Student: The target is large ribosomal subunit protein eL38 from Neurospora crassa: MPQEIGDIKKFIEICRRKDASAARIKKNKATQQIKFKVRCQKYLYTLVLKDSDKAEKLKASLPPSLTIADVAKRNKKQTA

The starting design is a 79-residue minibinder: SLLMRYERLKRELKRRAKRHYRRIAKSPALRRRIKIMAGLVIDDLVDSAMARALSPKRERRRILNEVKDFIRSVVRDNQ

Backbone model:
Amino acid sequence: MPQEIGDIKKFIEICRRKDASAARIKKNKATQQIKFKVRCQKYLYTLVLKDSDKAEKLKASLPPSLTIADVAKRNKKQTA
Amino acid sequence: SLLMRYERLKRELKRRAKRHYRRIAKSPALRRRIKIMAGLVIDDLVDSAMARALSPKRERRRILNEVKDFIRSVVRDNQ
């Protein structure tokens, strides 16, 4: 089951875990929510932010060993 | 005003956090990362206290202790 995290401190601590392998960032344009998801061995942990400045700072603070994918860029691969 | 007291609390906590991590983290790159993370954590904890109308005076000690514990854990993971 997905695990939603309620604060930034806990999310950062999870991202530093040995079993944290990848992170994804997705912005929902309709709600202006920015979701950070980190894949661990057992769970997918999710943090939801509404402040883009906080989101950019959090992205910059994540461990360099953690692979980060921006889902919005991956969704823009189609050419008309 | 009460909003100004919470903003003053954020600044005070960031000053105290800086004194703490500069003492225990020697690398400039590590200090830079801790500065960003501690700032985010402090802002989030103080904003939560403000949203719950909790006293800045009483919350200062609790939040500082949480931030110091967080900083120590980050430094430990990077040695």

How does it sit on the target?

Tutor: All structures and outcomes here are computed, with none confirmed by experiment. The binder's second helix lays Ile36, Met37, Leu40 and Val41 across the target, with Leu40 against target Lys54, Lys57 and Leu58. Binder Asp44 hydrogen-bonds to the backbone of target Ile8, and binder Asp47 forms a salt bridge with target Lys54. From the binder's third helix, Phe70 covers target Lys9, Ile12 and Glu13, while Ser73, Val74 and Asp77 gather around target Arg16. This design is our reference until a candidate betters it.

Student: What do the binder substitutions K57R and E66I do?

Tutor: They are predicted to be harmless but no help, so the reference stays. Binder position 57 makes no lasting contact either way. Ile66 rests against target Lys9, which the glutamate only grazes, but binder Asp44 and Ser73 lose their hydrogen bonds, perhaps cancelling that gain.

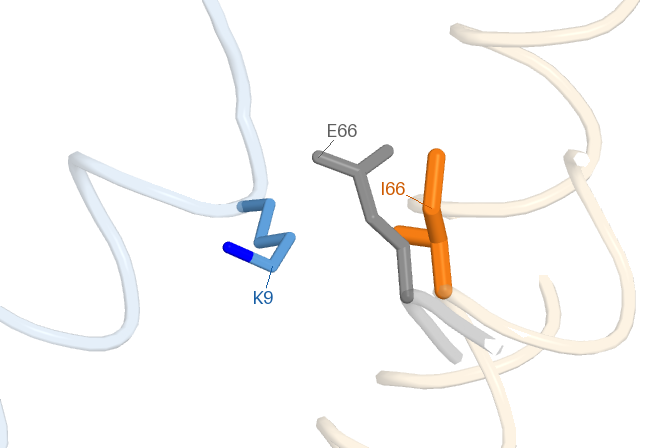
E66I beside target Lys9, with the old side chain gray, the new one orange and the target's residues blue. Dashes in these pictures mark polar contacts in a single prediction; a bond that most other predictions lack is treated as absent in the text.

Student: What about F70R, S73Y and V74W?

Tutor: Predicted affinity decreases sharply. The binder can no longer be placed reliably, so there are no new contacts to read. Plausibly, arginine is a poor replacement for the ring over target Ile12 and the positive Lys9, and the larger aromatics crowd target Arg16, but these effects cannot be separated.

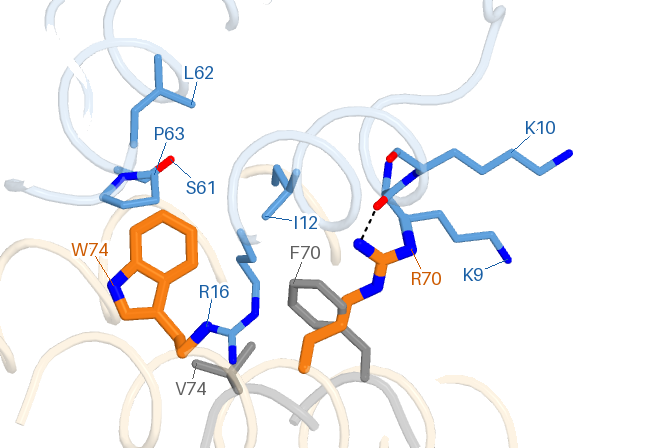
F70R and V74W, with target residues including Lys9, Ile12 and Arg16.

Student: And H20F, K57A and V67T?

Tutor: The modelled interface is about as good as before. None of these positions engages the target, before or after. Elsewhere, binder Arg33 gains hydrogen bonds to the backbone of target Ser61 and Leu62, without net benefit.

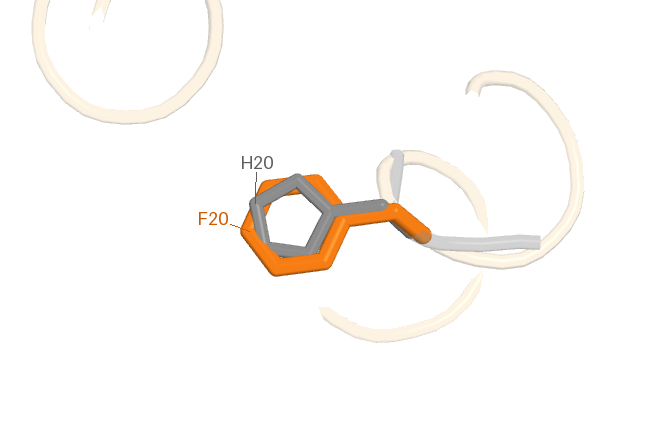
H20F, with no target residue near enough to draw.

Student: How does a candidate with R33H and D43E fare?

Tutor: The modelled interface improves slightly, making this the reference. On the second helix, Arg33 only brushes target Ser61, Pro63 and Pro64, whereas His33 settles against Ser61. Glu43 forms a salt bridge with target Lys57 that Asp43 lacks, probably because glutamate reaches farther. Either substitution could supply the gain.

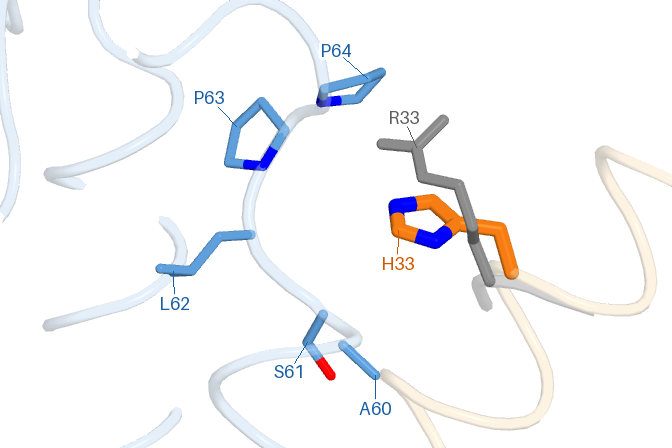
R33H beside the target stretch from Ala60 to Pro64.

Student: What happens with H20F, A25V and M50K?

Tutor: Predicted affinity increases, and all three are carried forward. They lie in the binder's first helix, a loop and the second helix, respectively. Neither the old nor the new residues touch the target consistently, so the contacts do not explain the gain.

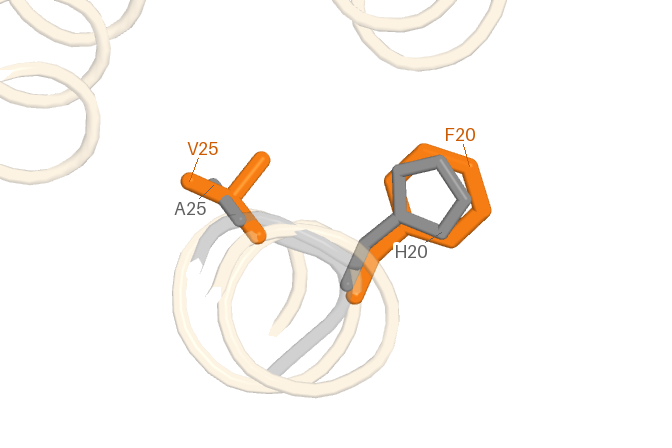
H20F and A25V, with no target residue close enough to show.

Student: And K18E with A51R?

Tutor: Predicted binding hardly changes, and neither is kept. Binder position 18 stays out of contact, while Arg51 brings a positive charge near target Lys54. A salt bridge appears between binder Glu66 and target Lys9 as the one from binder Asp77 disappears, so gains and losses may balance.

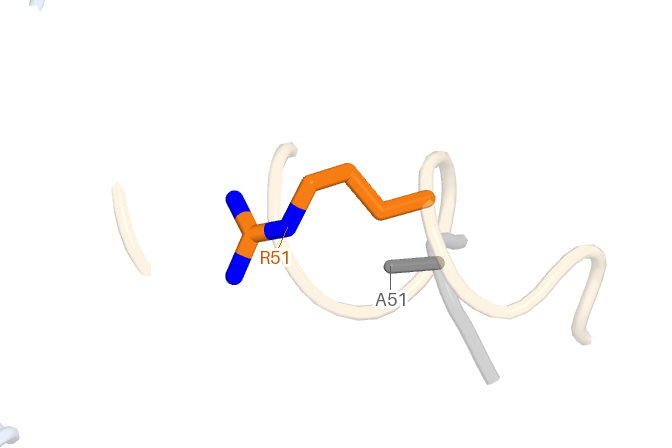
A51R, with no target residue within drawing range.

Student: What about F20V and V25A?

Tutor: The pair is predicted to be harmless, and the reference stands. Both positions remain off the interface. Binder Phe20 and Val25 thus seem dispensable, although they belong to a helpful set of substitutions.

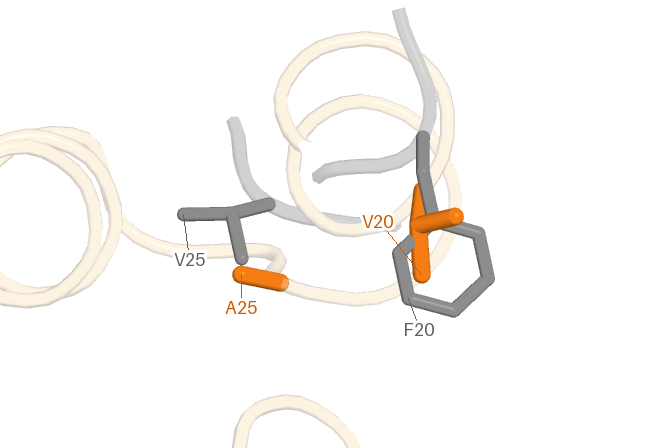
F20V and V25A, with no target residue near enough to appear.

Student: What do V74Y and N78V do?

Tutor: They are predicted to impair binding. Near the binder's end, Tyr74 leans on target Arg16 as the valine does, but Val78 loses the hydrogen bond that Asn78 makes to that arginine in the reference. Binder His33 also loses its hydrogen bond to the backbone of target Ser61. Added bulk or lost polar contacts could be responsible.

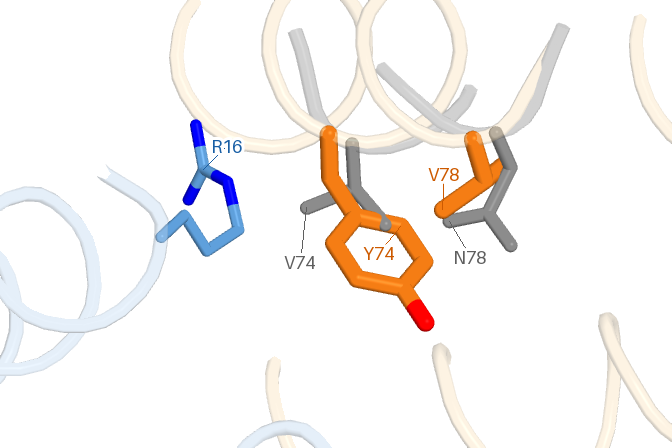
V74Y and N78V beside target Arg16.

Student: How about H33R with K57A?

Tutor: The modelled interface deteriorates badly. Binder His33 both touches target Ser61 and bonds to its backbone, whereas Arg33 finds no stable partner. The salt bridges from binder Glu43 to target Lys57 and from binder Asp44 to target Lys54 also vanish. The binder's own position 57 is out of contact, and K57A appears in an earlier harmless set, so H33R is the likelier cause.

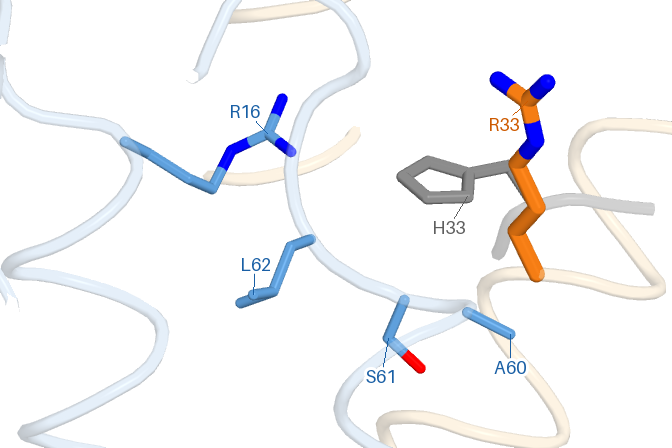
H33R with target Arg16, Ala60, Ser61 and Leu62.

Student: And V25A, R32A and R61E?

Tutor: Predicted affinity holds about level, so the reference is unchanged. These binder positions have no regular target partner in either form, which may be why even a charge reversal is tolerated.

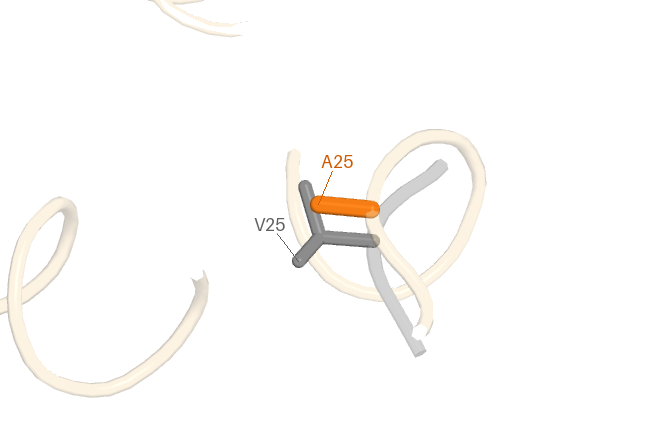
V25A, with no target residue close enough to draw.

Student: What comes of S48K, K50M and N78H?

Tutor: Together they are predicted to be neutral and are not adopted. Unlike the serine, binder Lys48 hydrogen-bonds to the backbone of target Gly6. His78 gives up the asparagine's bond to target Arg16, and binder position 50 remains out of contact. This may be an even trade, and it suggests that neither Lys50 nor Asn78 is essential.

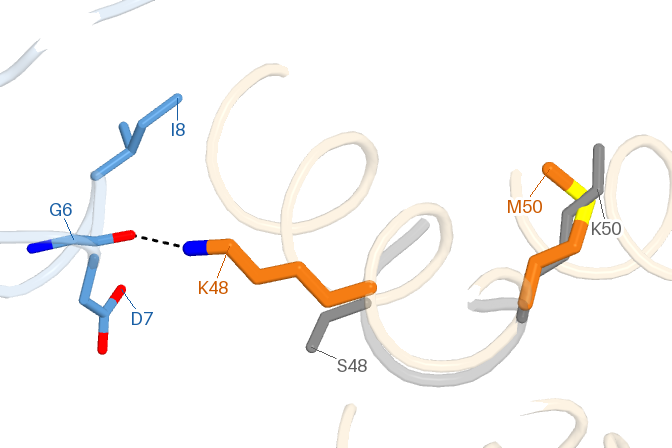
S48K and K50M with target Gly6, Asp7 and Ile8.

Student: What about V41I and R61S?

Tutor: The modelled interface is neither better nor worse, and the reference stays. Binder Ile41 keeps the valine's contact with target Lys9 and extends to Ile12, while binder position 61 remains uninvolved. Binder Asp77 loses its salt bridge to target Arg16, possibly offsetting the extra packing.

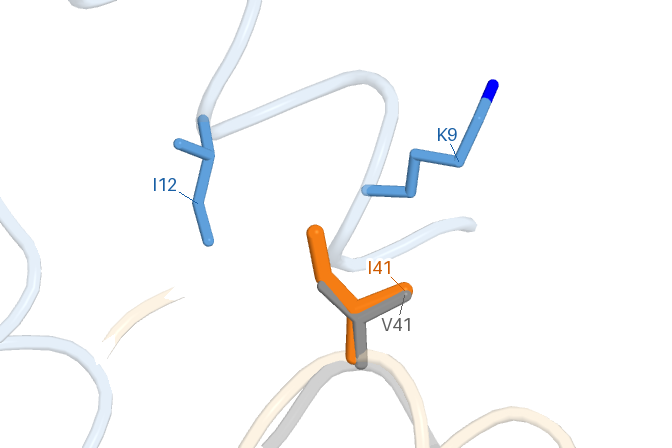
V41I beside target Lys9 and Ile12.

Student: And I36L with L40A?

Tutor: This candidate is predicted to be very harmful. Binder Leu40 nestles among target Ile8, Lys54, Lys57 and Leu58, where aliphatic side chains and lysine stems offer a nonpolar surface. Ala40 only skims the target. Leu36 retains the isoleucine's contact with target Ala60 and adds Ser61, so lost packing at position 40 seems the main cost, though I36L may contribute.

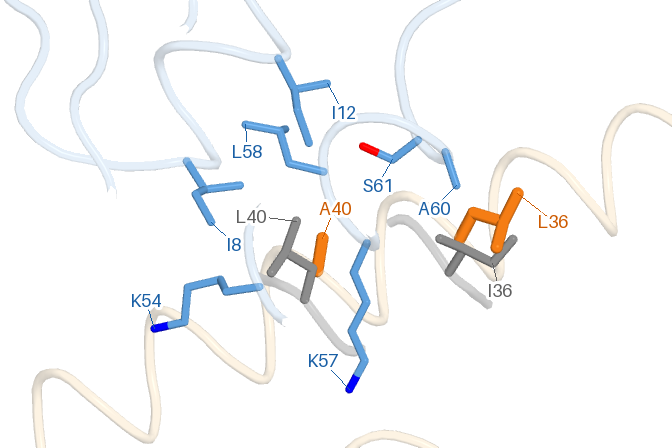
L40A and I36L with target residues including Ile8, Lys54, Lys57, Leu58 and Ala60.

Student: What do H33R, E43D and R72E do?

Tutor: Predicted affinity decreases steeply. Binder Arg33 loses the histidine's hold on target Ser61 and lies near target Arg16, another positive charge. The shorter Asp43 lacks the salt bridge to target Lys57, and binder position 72 stays off the interface. Both candidates that restore Arg33 fare poorly, supporting histidine here without isolating its effect.

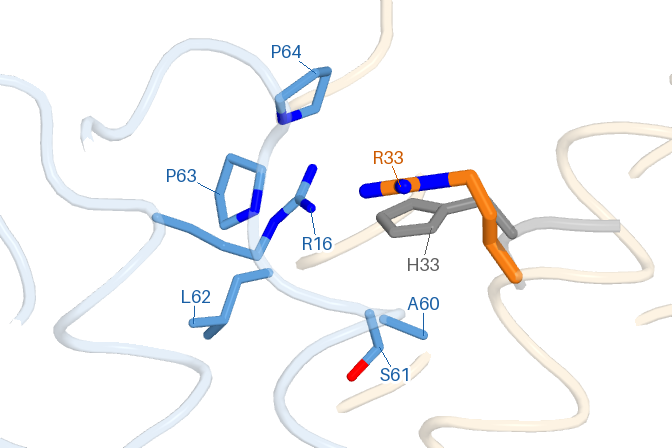
H33R with target Arg16 and the stretch from Ala60 to Pro64.

Student: How do I36L and D77V fare?

Tutor: The modelled interface deteriorates. Binder Leu36 still meets target Ala60, but Val77 scarcely reaches target Arg16 and cannot replace the aspartate's salt bridge. Binder His33 also lets go of target Ser61. That salt bridge disappears in some harmless candidates too, so its loss may not be the whole explanation.

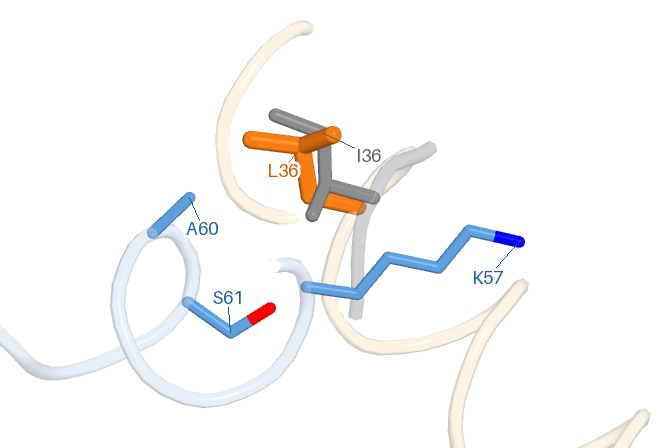
I36L beside target Lys57, Ala60 and Ser61.

Student: What about V41I with S48K?

Tutor: They are predicted to improve binding, and this candidate becomes the reference. Binder Ile41 adds target Ile12 to its contact with Lys9, and binder Lys48 gains the hydrogen bond to the backbone of target Gly6. Each appears earlier in a neutral candidate that loses a polar contact with target Arg16. Here the gains come without that loss, which may explain the difference.

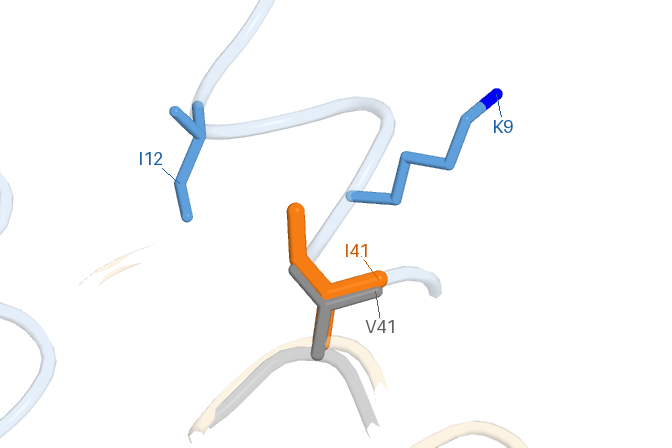
V41I with target Lys9 and Ile12.

Student: Which design is best overall?

Tutor: This latest reference, with the sequence: SLLMRYERLKRELKRRAKRFYRRIVKSPALRRHIKIMAGLIIEDLVDKAKARALSPKRERRRILNEVKDFIRSVVRDNQ

It carries H20F, A25V, R33H, V41I, D43E, S48K and M50K. Its predicted binding is far better than that of the starting design, with moderate confidence in the modelled interface.

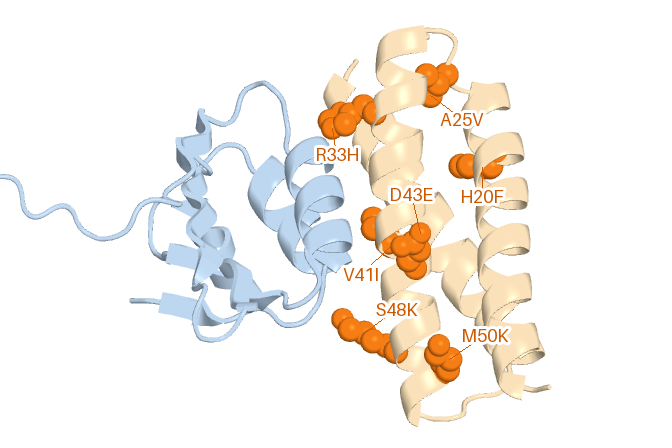
The whole final complex, with the target pale blue, the binder pale orange and side chains that differ from the start as orange spheres.

Student: So what does this target want from a binder?

Tutor: The predictions favor a well-filled nonpolar center: binder Leu40 against target Ile8 and Leu58, and binder Ile41 and Phe70 over target Lys9 and Ile12. Beside it, they favor histidine at binder position 33, bonding to the backbone of target Ser61, with binder Ile36 and Met37 packed nearby.

Around that center, acidic side chains suit the target's positive charges. Binder Glu43 pairs with target Lys57, binder Asp44 and Asp47 with target Lys54, and binder Asp77 with target Arg16, alongside a compact Val74. A long hydrogen-bond donor at binder position 48 reaches the backbone of target Gly6.

Although the evidence comes from combined substitutions, the predictions argue against shrinking Leu40, restoring Arg33, charging position 70, or putting bulky aromatics at 74. Leucine at 36 and valine at 77 also appear only in candidates predicted to be harmful. Positions away from the interface are mostly tolerant, and new contacts seem most useful when the existing ones survive.